# Side-chain replacements in a minibinder against an archaeal BlaI/MecI/CopY family regulator

The starting design is a 65-residue helical minibinder with no reliably predicted position on its target, a BlaI/MecI/CopY family transcriptional regulator from a Candidatus Bathyarchaeota archaeon.

Target sequence: MTLIFNPEKVGLSKVFKDYQAEAVKFVWEIGDRGTISREVWATVNERLVGKTISRASIINFLNAMVNEGVLDYNEETGKGGYHRVYRPKLDESSFKRHVAQVMVSSLMKDYPEETMEVIRSLQ

Starting design: SSRFAGMSRREKVLALMKEDYGDDLEEIFGALAAGKESEASPARQEAFDNVFSTYADKLDRIEAQ

Here is the predicted structure of the unmutated complex.
């Protein structure tokens, strides 16, 4: 998954739609105990204002965050085989650092001198 | 790779979906998840087709390597 950065947005909205922000915040609240897609989906829909989000959208987002290294999971046996139990791989502080790393690394690849010049000017 | 030996394209896509969704796949999509003909509502069919298309694209990237 490629992070899409919205510089005009505030906080988690810089990289997340409202339902995505609520989903990841809930997983951070639960911590290492872990949570399942149904619980995340129910909690997000309870917290969203004026809209709902599908179970598929929640699962796709959680798995995208696993691929990004933000979340991790283990598998547990269920009635239909198995299901994923998601937990934070990065806490919120480490996630913010990850976002900064992705953006700066991207700029360093294409604009190495200009990016370094800006960084030095901020010190 | 050998993980897909003997599978049709549709079966491969469903397997990738099952890998990520686990037992939620059947809960959400019913008989469509098992690759069976279904009298699913147009909305459920559209939702399934969207997810299926995503994993079909993933399969294509895997097999292009």
């Amino acid at each position: 998954m490629t992070l899409i950065f919205n510089p005009e947005k505030v906080g988690l909205s810089k990289v997340f739609k409202d339902y995505q922000a609520e989903a990841v915040k809930f997983v951070w609240e639960i911590g290492d105990r872990g949570t399942i897609s149904r619980e995340v989906w129910a909690t997000v829909n309870e917290r969203l204002v004026g809209k709902t989000i599908s179970r598929a959208s929640i699962i796709n987002f959680l798995n995208a965050m696993v691929n990004e290294g933000v979340l991790d999971y283990n598998e547990e046996t269920g009635k239909g085989g198995y299901h994923r139990v998601y937990r934070p791989k990065l806490d919120e502080s480490s996630f913010k650092r990850h976002v900064a790393q992705v953006m700066v690394s991207s700029l360093m690849k294409d604009y190495p001198e200009e990016t370094m010049e800006v960084i030095r000017s901020l010190q | 790779s050998s993980r897909f030996a003997g599978m049709s394209r549709r079966e491969k896509v469903l397997a990738l979906m099952k890998e990520d969704y686990g037992d939620d796949l059947e809960e959400i999509f019913g008989a469509l998840a098992a690759g069976k003909e279904s009298e699913a509502s147009p909305a459920r069919q559209e939702a399934f087709d969207n997810v299926f298309s995503t994993y079909a694209d993933k399969l294509d990237r895997i097999e292009a390597q």

All structures and binding outcomes here are computational estimates, and none has been measured. Each mutant is built on the running best, initially the starting design, and compared with it. Residues belong to the binder unless identified as the target's.

## Helix 2 and the flanking helices

K18S/D24Q is evaluated for its effect on binding, and the prediction is unfavorable. The replacements remove a positive charge from helix 1 and a negative charge from helix 2. Neither parent nor mutant docks reliably, so contacts cannot explain the difference.

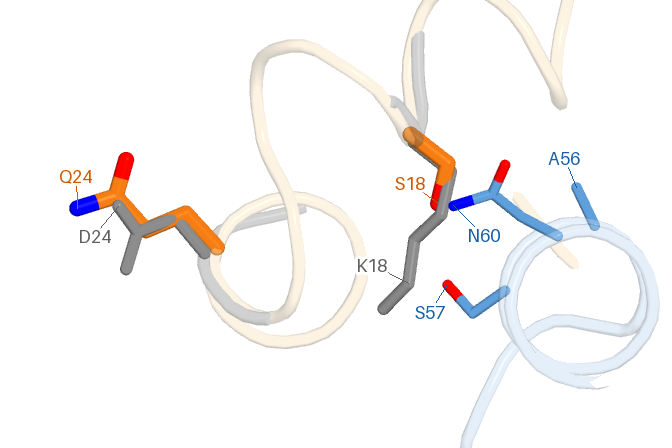
K18S/D24Q near target A56, S57 and N60, with the old binder overlaid on the new pose; old side chains are gray, new ones orange and target residues blue. Each close-up shows one of several predicted models, with close polar atoms joined by dashes; a bond that most other predictions lack is treated as absent in the text.

For D23K, the predicted result is a loss of affinity. Reversing this charge near the start of helix 2 leaves the binder's placement uncertain, with no dependable contacts to interpret.

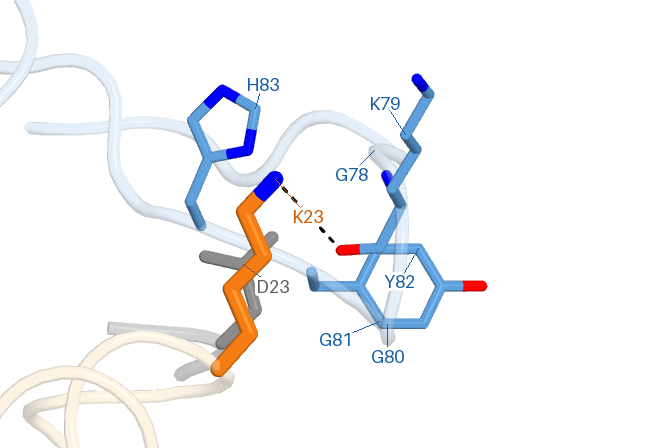
D23K beside target G78 through H83.

The D24P/Y55F variant is predicted to be less able to bind the target. Proline removes a backbone NH in helix 2, and phenylalanine removes a hydroxyl in helix 3. The pose stays unresolved, and their effects cannot be separated.

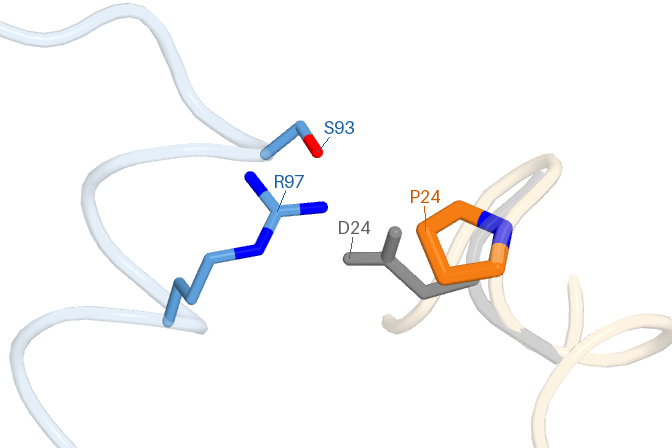
D24P with target S93 and R97, the old binder overlaid on the new pose.

The V51T mutant is expected to bind about as well as the running best. Threonine resembles valine in shape but carries a hydroxyl, and here it hydrogen-bonds from helix 3 to target N60. That contact brings no clear advantage in this background, so the starting design is retained.

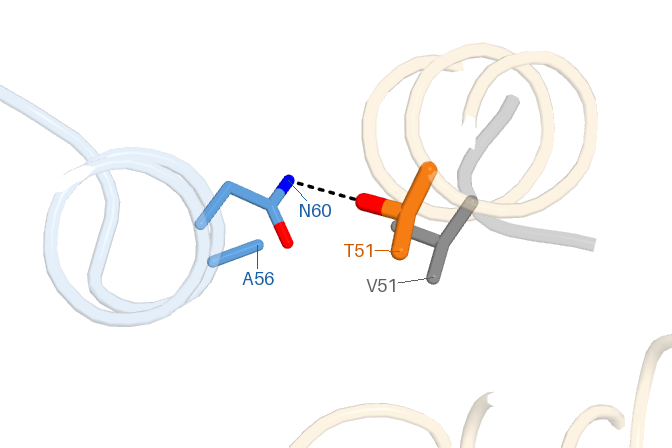
V51T with target A56 and N60.

For K18L/E19K, at the end of helix 1, the computed effect on binding is neutral. Both new residues hydrogen-bond through the backbone to target Y82, and K19 also does so to target R84. However, K19 brings a positive charge close to that arginine, which may offset any benefit. The pair is not kept.

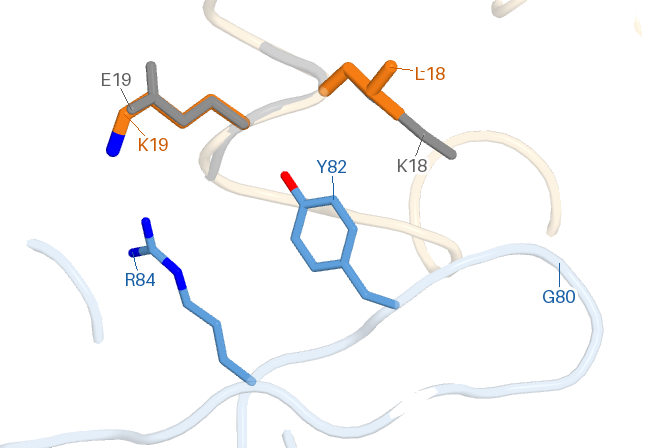
K18L/E19K with target G80, Y82 and R84.

## Around the turn between helices 1 and 2

E27R gives a predicted drop in affinity. It exchanges an acid in helix 2 for a long, basic side chain, but with no settled pose before or after, the cause remains open.

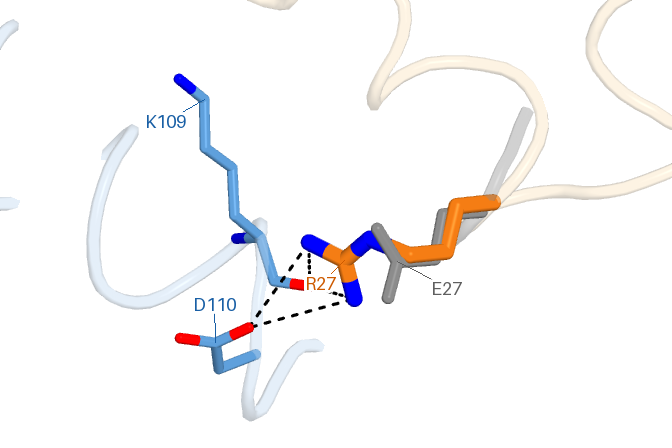
E27R with target K109 and D110, the old binder overlaid on the new pose.

Y21K is predicted to leave the binder less able to engage the target. A flexible cation takes the place of an aromatic ring at the end of helix 1. No trustworthy contacts are available to account for the decline.

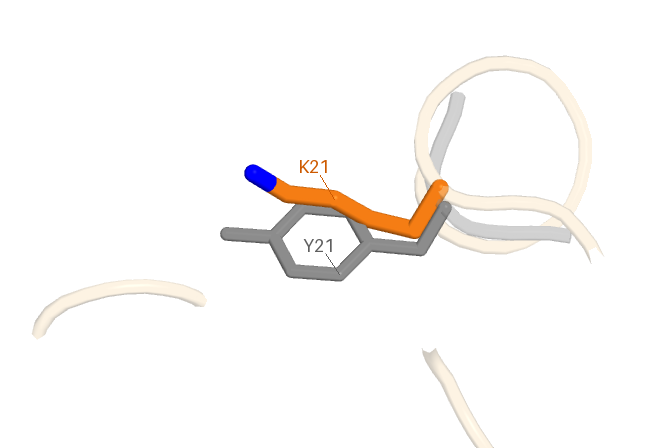
Y21K, with the old binder overlaid on the new pose and no target residue near enough to draw.

The Y21H/E27V mutant should, by prediction, bind less avidly than the running best. It shrinks the ring at position 21 and removes the charge at 27, and its placement is again uncertain. Both positions have now been changed in two ways without benefit, hinting that the original residues are useful.

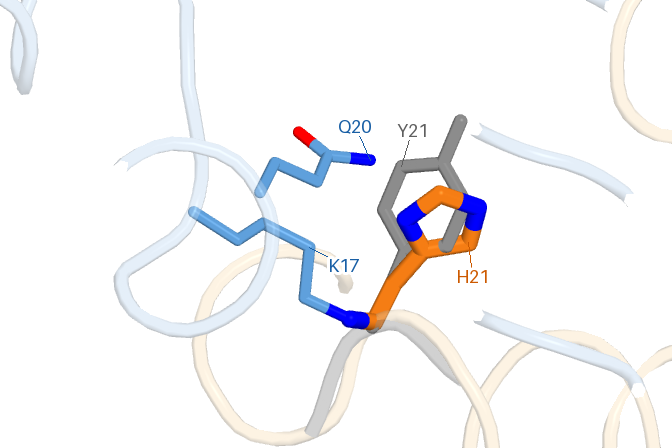
Y21H with target K17 and Q20, the old binder overlaid on the new pose.

The predicted effect of D23E on binding is neutral. The longer acid lies along target G78, G80, G81, Y82 and H83. It hydrogen-bonds to target H83 and the backbone of target G80, and its main chain bonds to that of target Y82. These contacts yield no clear improvement, and the starting design remains the running best.

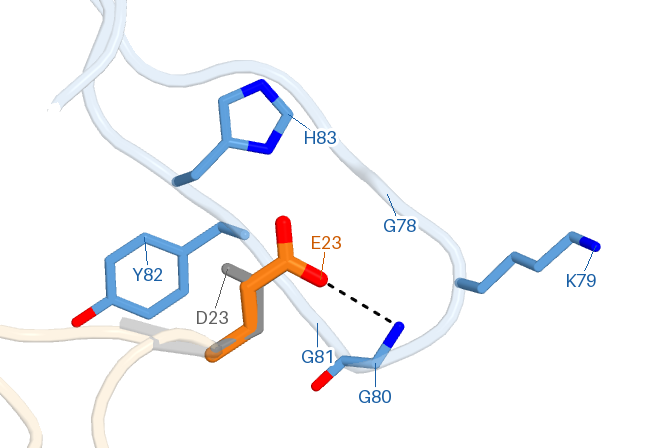
D23E against target G78 through H83.

D23K/A47D produces a predicted gain in affinity and becomes the running best. The binder now has a defined pose. K23 rests against target G80, G81 and H83 and forms a main-chain hydrogen bond with target Y82, while D47 in helix 3 hydrogen-bonds to target S54. Since D23K alone is unfavorable, D47 makes the difference in this background, plausibly by supplying a polar anchor that alanine cannot. Whether it would help without K23 is untested.

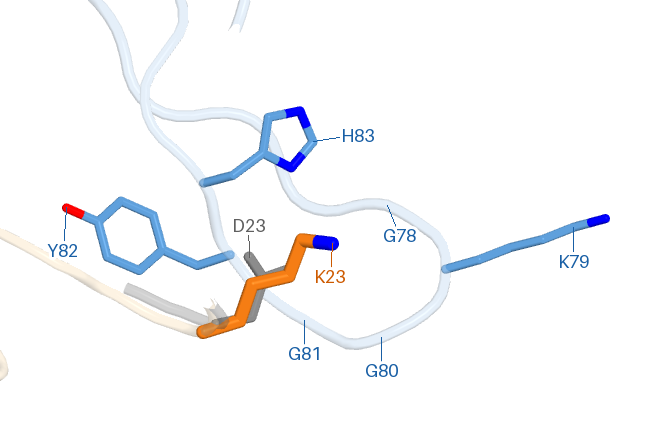
D23K, from the D23K/A47D mutant, against target G78 through H83.

## The end of helix 1 and the face of helix 3

The E19G/D20E variant is predicted to be far less able to bind. In the parent, the E19 backbone hydrogen-bonds to target Y82, and D20 packs against target R84 and forms a salt bridge with it. The mutant loses its defined pose. Glycine may loosen the helix end, or the longer glutamate may fit the arginine poorly despite keeping the charge.

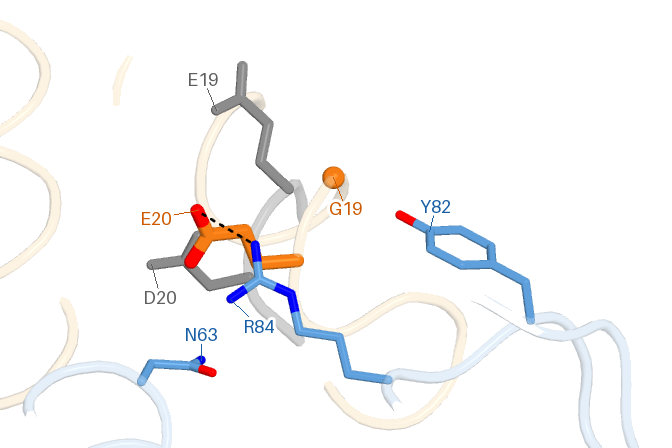
E19G/D20E with target N63, Y82 and R84.

The E19N/Y21R mutant is expected to bind much less avidly than the running best. It too cannot be placed reliably. Besides altering the residue whose backbone meets target Y82, it removes Y21, which packs on target I59 and hydrogen-bonds to target N60. Tyrosine's combination of a flat nonpolar surface and a hydroxyl may be hard to replace, as the lysine and histidine mutants also suggest, though E19N could contribute.

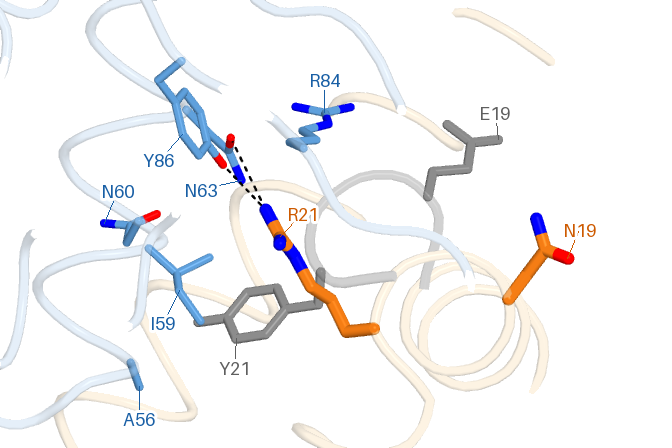
E19N/Y21R with target A56, I59, N60, N63, R84 and Y86.

V51T, now in the D23K/A47D background, is computed to be strongly favorable and is carried forward. V51 only grazes target A56 and N60, whereas T51 hydrogen-bonds to that asparagine. D20 also gains packing against target N63. The same threonine makes little difference in the starting design, so its bond probably pays off only when other contacts hold the binder in place.

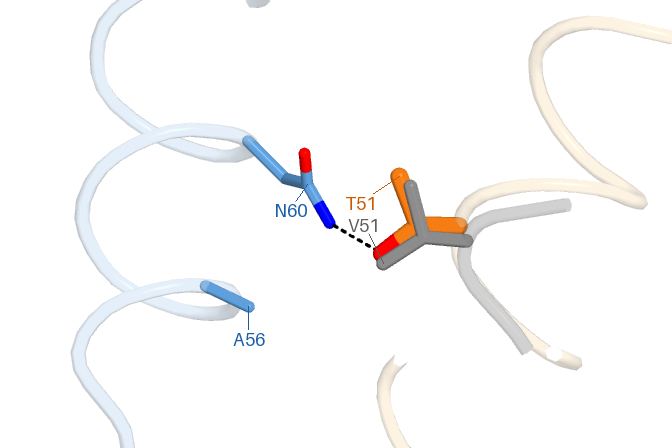
V51T in the D23K/A47D background, with target A56 and N60.

## Helix 2 and the loop before it

K23R/D24I brings a large predicted loss of affinity. R23 stays against target G80 and G81, keeps the main-chain bond to target Y82 and hydrogen-bonds to target H83. Position 24 changes more. The aspartate hydrogen-bonds to target S37, forms a salt bridge with target R55 and packs on target I59, but isoleucine touches target H83 instead. The branched side chain may fit the original site poorly, although neither replacement is tested alone.

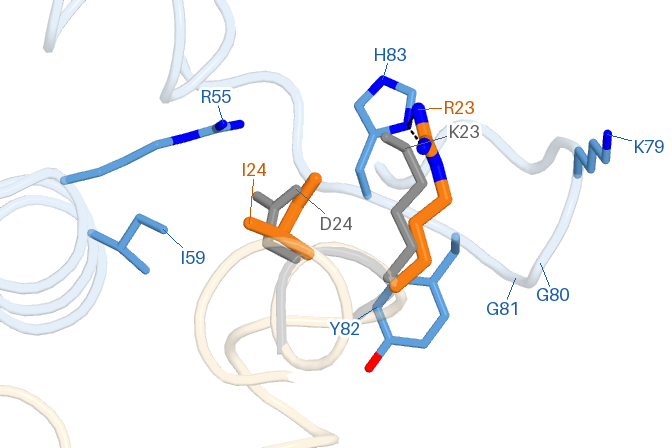
K23R/D24I with target R55, I59 and K79 through H83.

I28T is predicted to leave binding essentially unchanged and is not adopted. Like isoleucine, threonine packs on target R55, and it also reaches target A56. Meanwhile, D20 trades its packing on target N63 for a backbone hydrogen bond to target R84. Position 28 appears to tolerate a smaller, more polar branched residue.

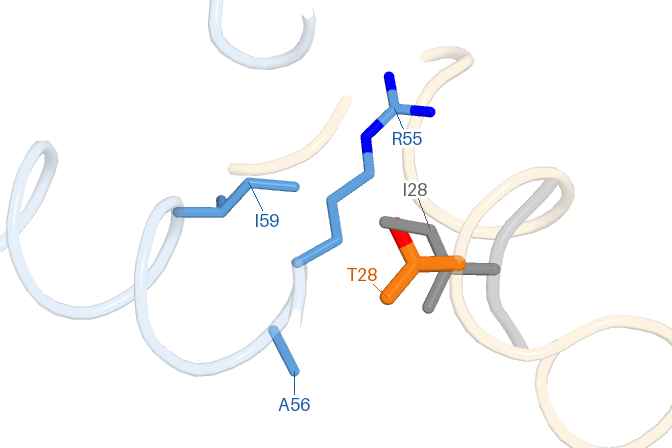
I28T with target R55, A56 and I59.

The D24A/Q45R mutant is expected to bind more avidly than the running best, and replaces it. A24 only brushes target R55 and I59, giving up the salt bridge and the hydrogen bond to target S37, so those interactions are dispensable here. Position 45 in helix 3 has no persistent target contact as either glutamine or arginine. The contacts do not explain the gain, which could come from alanine's preference for helices or from an indirect effect of R45.

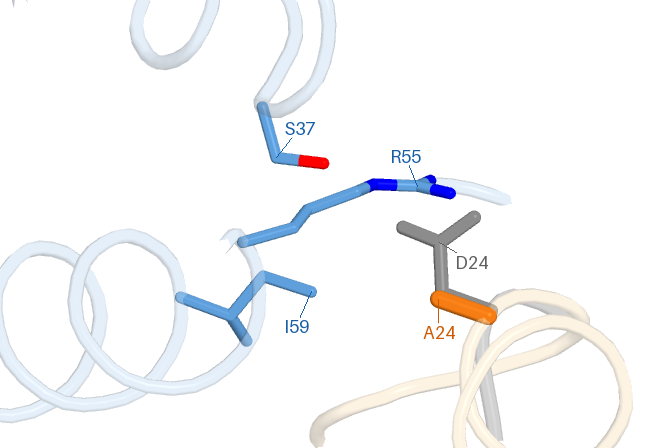
D24A with target S37, R55 and I59.

For G22A/A24V, the prediction is strongly unfavorable. In the parent, G22 in the loop lightly touches target Y82, and A24 makes glancing contact with target R55 and I59. With both enlarged, the pose becomes uncertain. The turn may need glycine's backbone freedom, or position 24 may reject a β-branched residue, as the isoleucine mutant also hints. The pair is discarded.

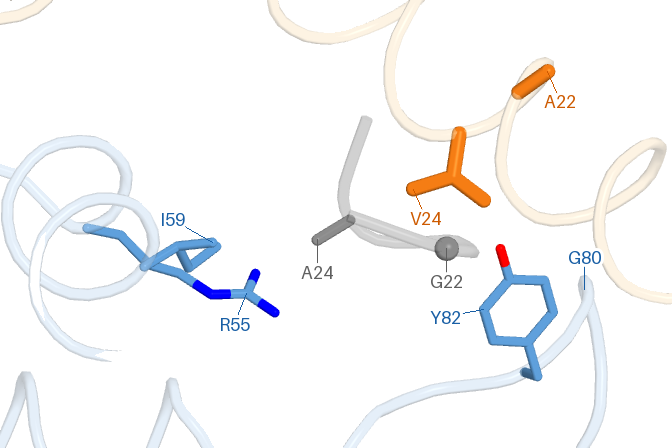
G22A/A24V with target R55, I59, G80 and Y82, the variant overlaid on the earlier design's pose.

## The resulting interface

The best design overall is D23K/D24A/Q45R/A47D/V51T. It has a confidently modelled interface and is predicted to bind far better than the starting design.

Final design: SSRFAGMSRREKVLALMKEDYGKALEEIFGALAAGKESEASPARREDFDNTFSTYADKLDRIEAQ

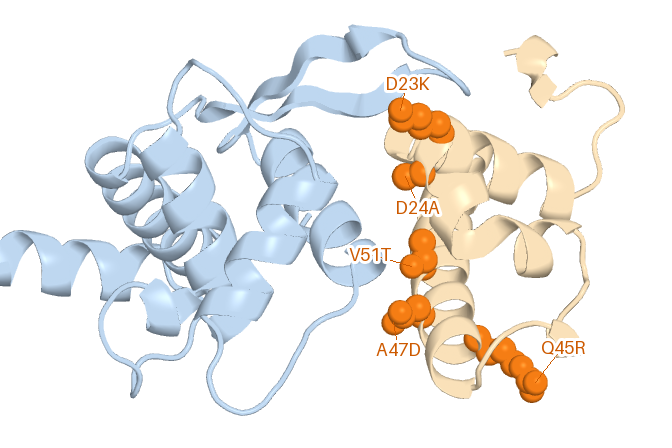
The final complex, with the target pale blue, the binder pale orange and side chains that differ from the start shown as orange spheres.

The predictions favor a binder that joins two neighboring target surfaces: the helical patch from R55 to N60, and the loop and strand from G80 to R84. On the helical patch, they favor small hydrogen-bonding side chains from helix 3, with D47 meeting the adjacent target S54 and packing on target A56, and T51 bonding to target N60. Y21 packs on target I59 and hydrogen-bonds to target N60 and the backbone of target A56. I28 and F29 cover target R55 and A56, respectively, though threonine also serves at 28 and position 29 is never varied.

Along the strand, much of the recognition is through the main chain, with K18, E19 and K23 all using their backbones to hydrogen-bond to target Y82. The long K23 side chain lies over target G80, G81 and H83, but is favorable only in company with D47. Acids meet the target's arginines, D20 pairing with target R84 and E27 with target R38 and R55.

The predictions thus favor keeping tyrosine at 21, the acids at 20 and 27, and the polar anchors at 47 and 51. They argue against basic residues at 21 or 27. More tentatively, because the evidence comes from paired replacements, they favor glycine at 22 and alanine at 24, and disfavor β-branching at 24 and changes to the E19–D20 pair. An added hydrogen bond or salt bridge does not guarantee better predicted binding, since its value appears to depend on the contacts around it.